The binder covers a mostly helical surface of the LigA subunit of the aromatic-ring opening dioxygenase LigAB from Microbacteriaceae, where aromatic and other nonpolar side chains are bordered by arginines and a short loop. All structures and binding effects described here are inferred by computation and have not been measured.

Target sequence: MYSLHKLLWEIRKDPELAKRFRADPSVVLNEYGLEGDAREAMLTLDFKKLHEIGANPYLIYFCALQLQVGRESYYEQIREGKN

Starting minibinder sequence: MSVEELAERLARRFMRSKRSFSEKVEIAKRIVRSEPGLSEKVSDDIAFGLDELLESEDPEEDLLDIVYIGFYSYRDLGPKLYRIVERIEEAIDQ

Predicted complex (target, then binder):
């Protein structure tokens, strides 16, 4: 949980990290030591799964905006997603 | 009243209030944390969202999202959200 929140926070605050993540998410995820469900959810931008894992949905949202996910696309996920 | 109407009303009143922006954010956080039956995790999550307003380029629009994220992310927040918003509006109108 700490590593996931740290990554989300730093993407939110650092446009250069966000750009790196968009270009090569696997490298960034390795640097943060993310594995398992959290890694898979970040690779696929599965915001509902990140919330189910326990991440703060407000942090997820602001990170998603920094990654250039549209507001409508985000809300479609959290309303219609897998649960 | 729809959650969209609730969010728009809060955002309008929040931005029109003459209180300092940081004071309004602190008032809102206190009200969220005092809501009966709200878990510490949920209240802390919302308080984080409110804190992001302090650095926001468009805080009026972000306020809408703070309400929407609360409404859609937490199953039990619905009725409490309306009360929380009303309490925030009353507290910042002075």
């Amino acid at each position: 949980m700490y590593s996931l929140h740290k990554l989300l926070w730093e993407i939110r605050k650092d446009p250069e990290l966000a750009k790196r993540f968009r270009a090569d998410p696997s490298v960034v995820l390795n640097e943060y030591g993310l594995e398992g469900d959290a890694r898979e959810a970040m690779l696929t931008l599965d915001f509902k799964k990140l919330h189910e894992i326990g991440a703060n949905p407000y942090l997820i949202y602001f990170c998603a905006l920094q990654l250039q996910v549209g507001r409508e696309s985000y809300y479609e996920q959290i309303r219609e997603g897998k649960n | 009243m729809s959650v969209e109407e609730l969010a728009e009303r809060l955002a309008r009143r929040f931005m029109r209030s003459k209180r300092s922006f940081s004071e309004k954010v602190e008032i809102a956080k206190r009200i969220v944390r005092s809501e009966p039956g709200l878990s510490e995790k949920v209240s802390d999550d919302i308080a984080f969202g409110l804190d992001e307003l302090l650095e926001s380029e468009d805080p009026e629009e972000d306020l809408l999202d703070i309400v929407y994220i609360g409404f859609y992310s937490y199953r039990d927040l619905g009725p409490k959200l309306y009360r929380i918003v009303e309490r925030i509006e009353e507290a910042i109108d002075q």

The binder meets this surface with its third and fourth helices. Helix 3 runs past target N56, P57, Y58 and L59 toward F62 and R12, while helix 4 lies along target P57, Y58, Y61, R71, Y75 and R79. Each trial alters the binder and is compared with the running best, initially the starting design.

In trial 1, introducing D45N/F48I is predicted to leave binding essentially intact. On helix 3, the amide of binder N45 hydrogen-bonds to target N56 but gives up the aspartate's packing against P57 and Y58. The smaller I48 keeps target L59 and no longer reaches Y58. The new hydrogen bond may offset the lost packing, and neither change is kept.

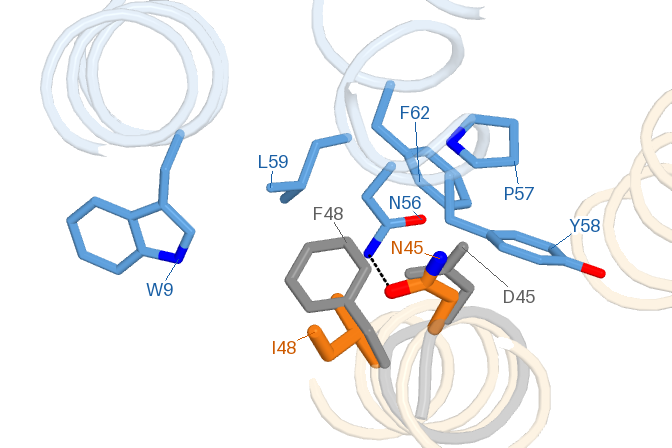
D45N/F48I beside target N56, P57, Y58 and L59, with old side chains in gray, new ones in orange and target residues in blue. Throughout, dashed lines are the polar contacts of just the one model drawn; some don't hold up in repeat predictions, and the text doesn't count them.

In trial 2, the computed outcome of I66F is a gain in binding. Both residues at this helix 4 position rest against target Y58 and hydrogen-bond to it through the backbone. A phenyl ring may fit the tyrosine better than a branched side chain does, although the contacts themselves do not show why. Binder E52 loses its salt bridge to target K13. I66F is carried forward.

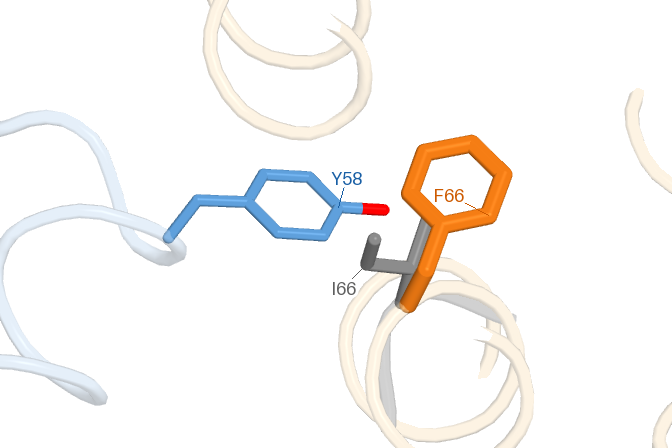
I66F beside target Y58.

In trial 3, the G49A/Y68K mutant is expected to bind more avidly than the running best. Binder G49 in helix 3 only grazes target Y58, whereas the alanine methyl group packs against it, and alanine also generally favors a helix. In helix 4, K68 lies against target Y75 as the tyrosine did. Binder I69 gains target Y74, and binder I46 leaves Y58. The benefit cannot be divided between the changes, and both are kept.

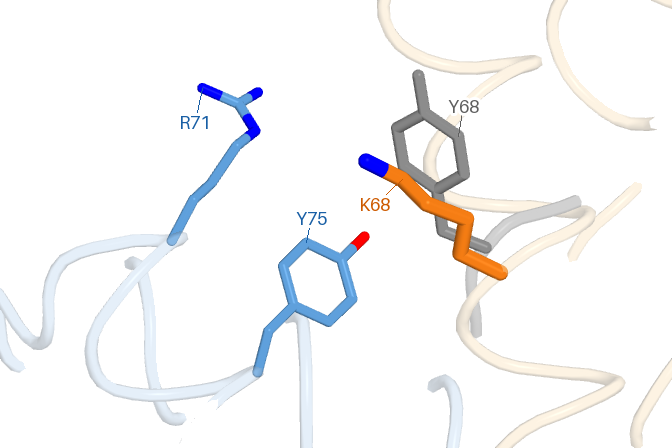
Y68K beside target R71 and Y75.

In trial 4, D45E makes predicted binding no different. Binder D45, which in the running best hydrogen-bonds to target N56, gives way to a longer acid that lacks this bond but still touches N56 and P57. Binder I69 also slips off target P57. The hydrogen bond to the loop appears dispensable, and the running best stands.

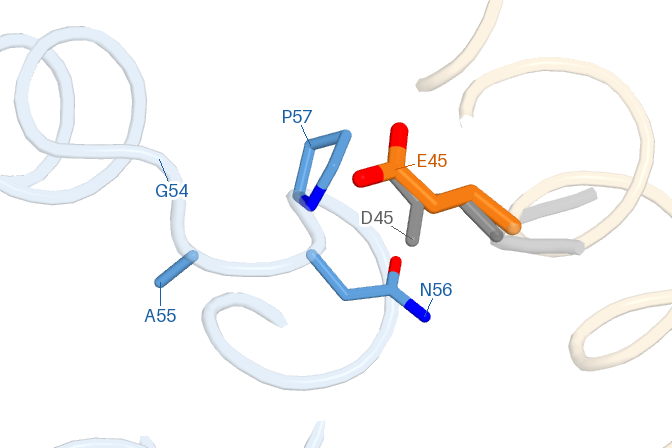
D45E beside target G54, A55, N56 and P57.

In trial 5, when L64I/S73T is put into helix 4, modeled affinity falls. Neither residue at binder position 64 makes lasting contact with the target. T73 keeps target P57 but replaces the serine's backbone hydrogen bond to H51 with packing. Binder I69 loses target P57 and Y74, and binder Y72 loses Y75, despite gains elsewhere. Both new residues are β-branched and may distort the helix, and the pair is discarded.

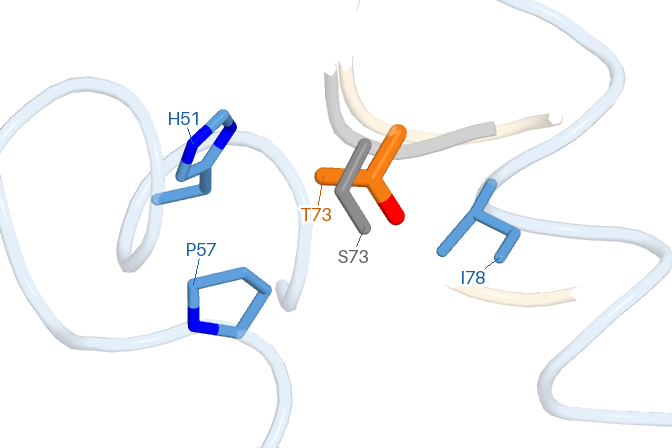
S73T beside target H51, P57 and I78.

In trial 6, modeling suggests that, upon A49K, the binder loses a great deal of affinity. The lysine still touches target Y58 and extends to F62, but binder F48 and F66 both lose their packing against Y58. A long, charged side chain probably crowds a space that suits a methyl group, displacing the neighboring rings. A49 stays.

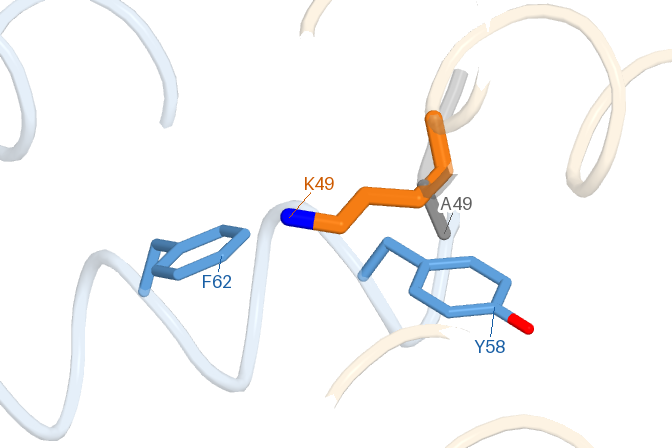
A49K beside target Y58 and F62.

In trial 7, introducing F48P/K68I is predicted to lower binding sharply. In the running best, binder F48 spans target W9, Y58, L59 and F62, whereas proline scarcely reaches W9 and lacks the backbone NH that a helix uses. I68 retains the lysine's contact with target Y75. The vacated hydrophobic patch is the likelier cause, though the changes are not separated, and neither is kept.

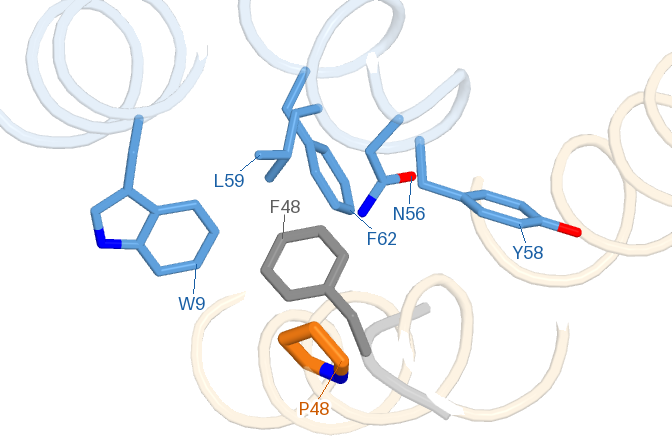
F48P beside target W9, Y58, L59 and F62.

In trial 8, the computed outcome of K68G/I69L is a loss of binding. Glycine all but removes the contact of binder position 68 with target Y75 and may loosen helix 4. L69 keeps target Y58, Y61, Y74 and Y75 but misses P57, which the differently branched isoleucine reaches. Either change could be responsible, and the running best stands.

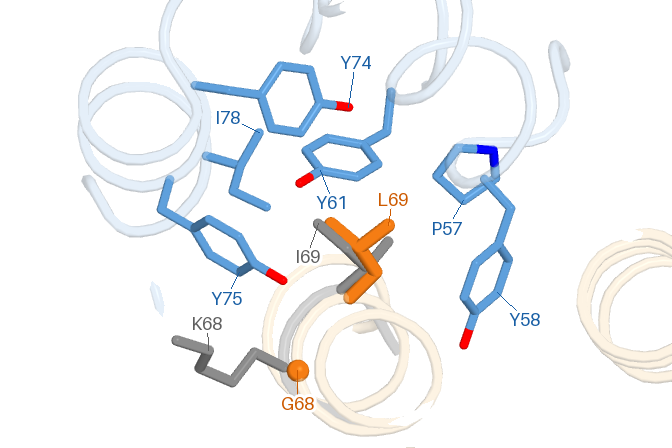
K68G/I69L beside target P57, Y58, Y61, Y74 and Y75.

In trial 9, the E52Y/F66I mutant is expected to bind less avidly than the running best. At binder position 52 in helix 3, tyrosine stays on target F62 but exchanges the salt bridge with R12 for a hydrogen bond and packing. I66 still contacts target Y58, but it reverses the favorable change of trial 2, so the missing charge cannot take sole blame. Both changes are dropped.

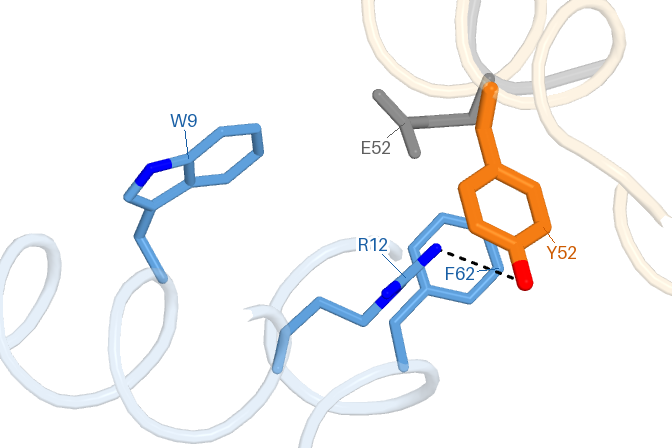
E52Y beside target W9, R12 and F62.

In trial 10, K68Y/S73A makes predicted binding weaker. The direct contacts do not explain this, since binder Y68 still lies on target Y75, and A73 keeps both target P57 and the backbone hydrogen bond to H51. Nearby, binder Y72 loses target I78 and binder Y74 loses target H51, which suggests a shift at the end of helix 4. K68 and S73 remain.

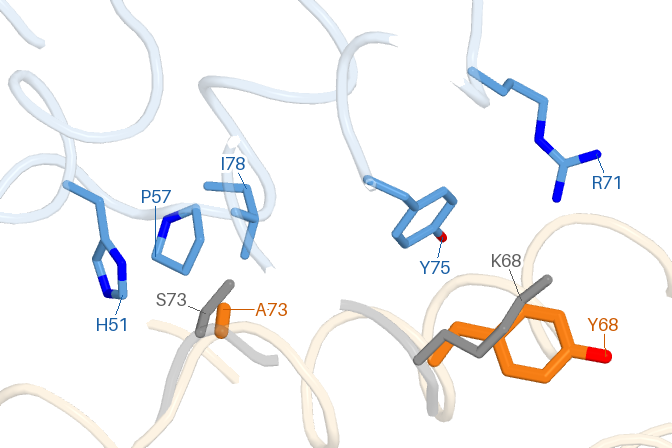
K68Y/S73A beside target H51, P57 and Y75.

In trial 11, when E52F is put into the binder, modeled affinity falls. The ring lies against target W9, L59 and F62 but cannot pair with R12 as glutamate does, and binder F48 loses target Y58 and F62. Together with trial 9, this suggests that an acid serves better here than a ring, which may also compete with F48 for space. E52 stays.

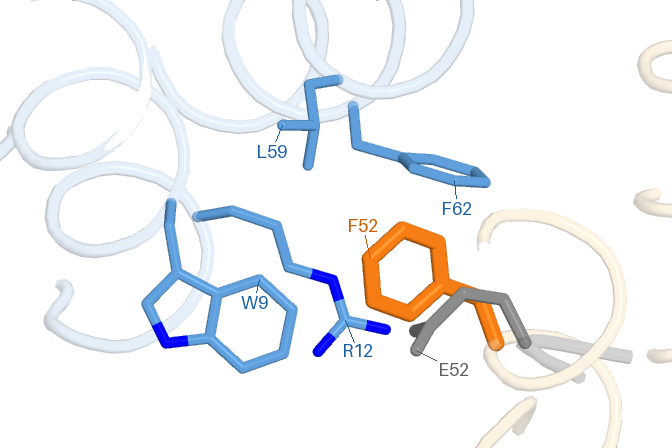
E52F beside target W9, R12, L59 and F62.

In trial 12, modeling suggests that, upon K41V/Y72D, the binder loses much of its affinity. Binder K41 in helix 3 touches target G54 and hydrogen-bonds to its backbone, while the short valine makes no lasting contact. In helix 4, D72 forms a salt bridge with target R79 but abandons the tyrosine's packing against Y75 and I78. The new ion pair apparently cannot repay the combined losses, and neither change is kept.

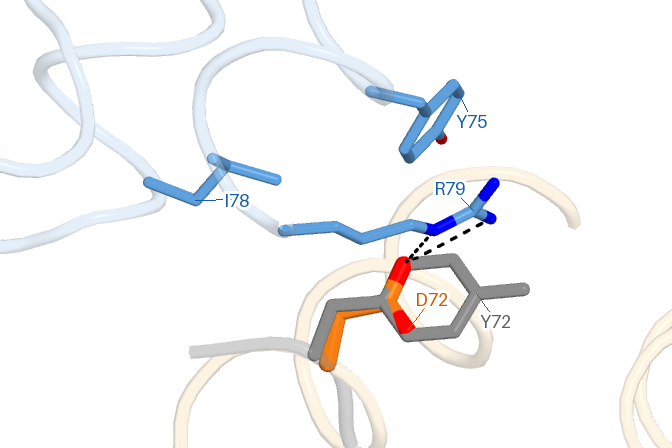
Y72D beside target Y75, I78 and R79.

In trial 13, introducing D65A/Y82R is predicted to raise binding. Binder D65 in helix 4 hydrogen-bonds to target Y61 and Y75 and pairs with R71. Alanine instead packs against both tyrosines, with a backbone hydrogen bond to Y75, and binder D62 now hydrogen-bonds to target Y61 and touches F62. A methyl group may avoid the cost of stripping water from an acid between these rings. Binder position 82 in helix 5 has no persistent target contact before or after, but an indirect contribution is not excluded. Both changes are carried forward.

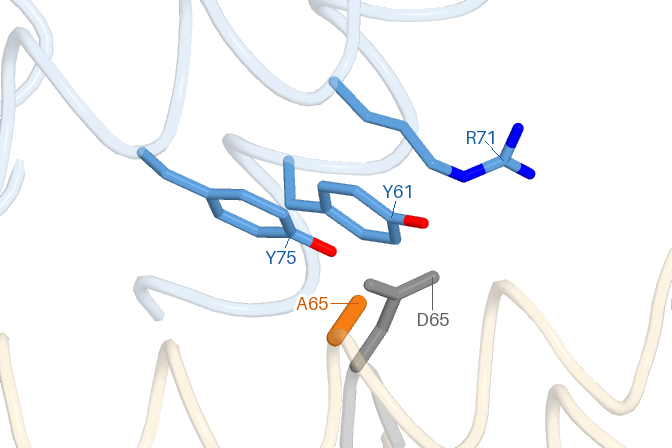
D65A beside target Y61, R71 and Y75.

In trial 14, the computed outcome of K68F is a large loss of binding. Binder K68 lies on target Y75, whereas F68 is found against N56 and Y58, on another part of the surface. Binder K41, F48 and Y74 lose their packing against target G54, W9 and H51, respectively. The binder seems to settle into a different, poorer orientation, perhaps to bury the new ring. K68 is retained.

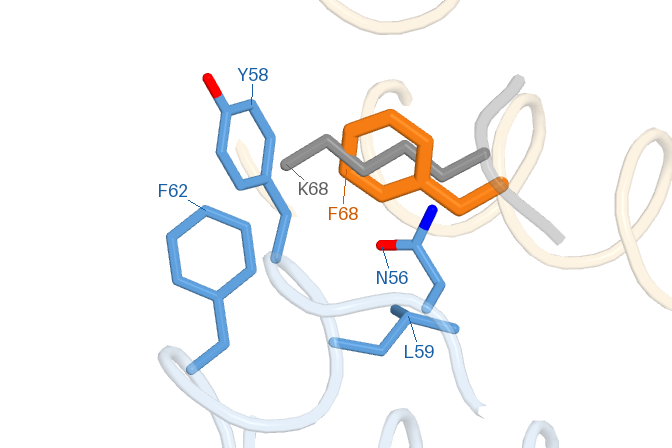
K68F beside target N56, Y58, L59 and F62, with the old binder laid onto the new pose.

In trial 15, the F66R mutant is expected to bind less avidly than the running best. Arginine preserves the contacts with target Y58 and also reaches F62. However, binder D62 loses its hold on target Y61 and F62, and binder A65 leaves Y61. The long, charged side chain may disturb these neighbors by more than new polar contacts elsewhere can offset. F66 stays.

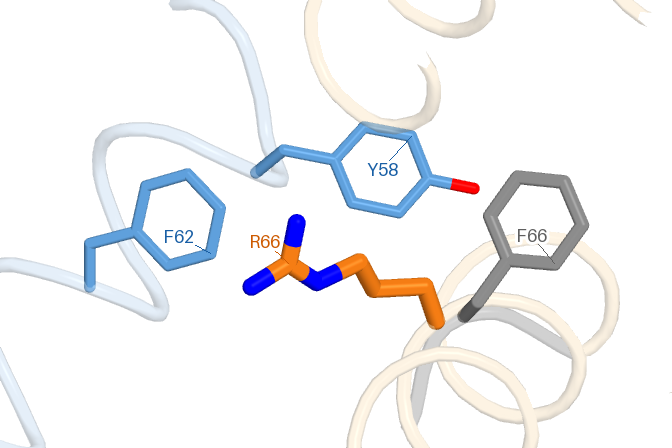
F66R beside target Y58 and F62.

In trial 16, F48W/A65V makes predicted binding much weaker. Binder W48 touches the same target residues as the phenylalanine, so any strain from its size is not evident in the contacts. V65 keeps target Y61 but trades Y75, including the backbone hydrogen bond, for R71, and binder D62 again loses target Y61 and F62. Extra bulk at either site could be the cause, and both changes are dropped.

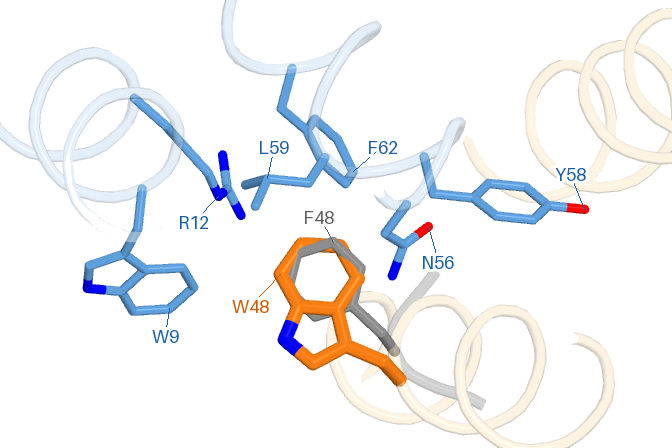
F48W beside target W9, Y58, L59 and F62.

In trial 17, when E61Q is put into helix 4, modeled affinity holds. In the running best, binder E61 rests against target R71 without the salt bridge it makes in the starting design, and neutral glutamine does the same. The charge therefore seems unimportant in this setting, and the running best is unchanged.

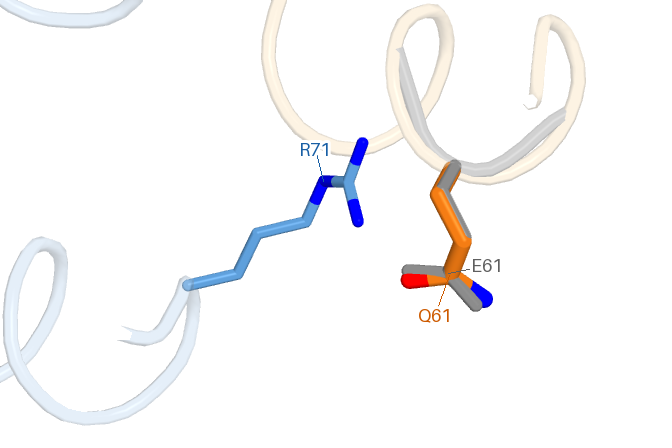
E61Q beside target R71.

In trial 18, modeling suggests that, upon A49G/A65D, the binder suffers a large loss of affinity. Both changes restore starting residues. Binder G49 hardly reaches target Y58, and D65 recovers its polar bonds to target Y61, Y75 and R71 while binder D62 loses Y61 and F62. In line with trials 3 and 13, the alanine pair seems to suit these aromatic surfaces better, although the share of each is unresolved. Both alanines remain.

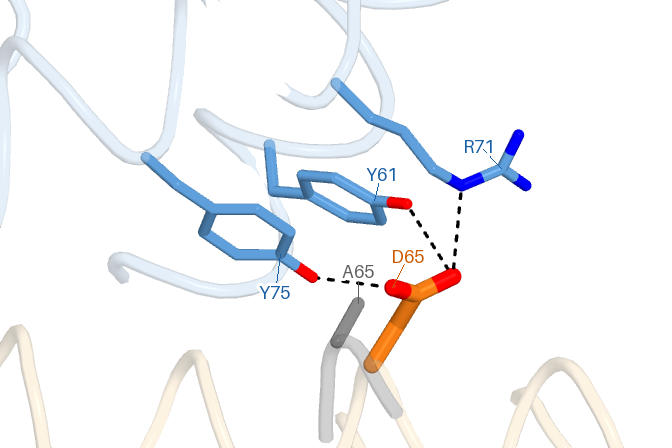
A65D beside target Y61, R71 and Y75.

In trial 19, introducing E61A is predicted to leave binding about as it is. Even alanine touches target R71 as the glutamate does, although binder Y72 loses a hydrogen bond to target R79. As with glutamine, the position appears tolerant, possibly because binder D62 supplies a salt bridge to R71. The change is not adopted.

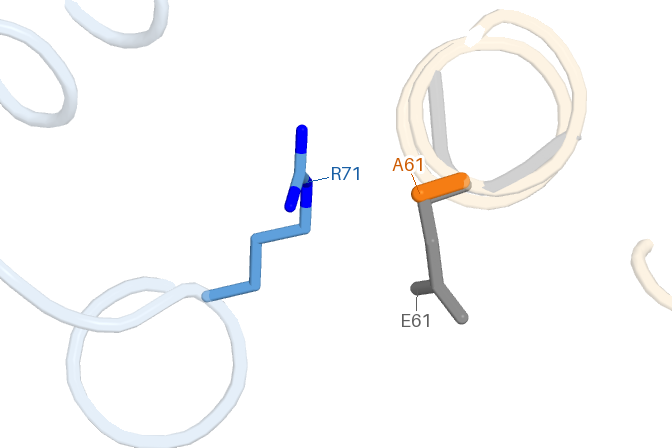
E61A beside target R71.

The best design overall is that of trial 13, which carries G49A/D65A/I66F/Y68K/Y82R. It is predicted to bind far better than the starting design, and its interface is modeled with confidence.

Final sequence: MSVEELAERLARRFMRSKRSFSEKVEIAKRIVRSEPGLSEKVSDDIAFALDELLESEDPEEDLLAFVKIGFYSYRDLGPKLRRIVERIEEAIDQ

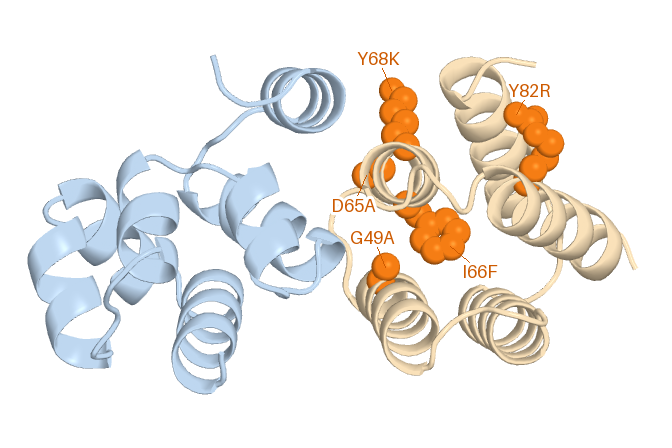
The whole final complex, with the target in pale blue, the binder in pale orange and side chains that differ from the start as orange spheres.

The predictions favor a binder that fits closely around target Y58, using a small alanine at position 49, phenylalanines at 48 and 66, and isoleucine at 69. Binder F48 also covers target W9, L59 and F62. Against target Y61 and Y75, the favored arrangement has alanine at binder position 65, with D62 providing polar contacts to Y61 and R71, although position 65 is never changed alone. Around this core, the preferred design places binder E52 at target R12, K68 along target Y75, Y72 across target Y75, I78 and R79, and K41 at the backbone of target G54. The support for binder K41, F48, I69 and Y72 likewise comes from paired changes. Binder positions 45 and 61 tolerate the substitutions tried, and isoleucine at 48 is tolerated alongside D45N in the starting design.

The predictions disfavor long, positively charged side chains at binder positions 49 and 66, and phenylalanine in place of the charged residues at 52 and 68. With less certainty, they also argue against introducing proline or glycine into the contacting helices, adding bulk at 48 and 65, or placing β-branched residues at 64 and 73. On this surface, an added salt bridge or hydrogen bond is not expected to help if it comes at the expense of close packing against the target's aromatic rings.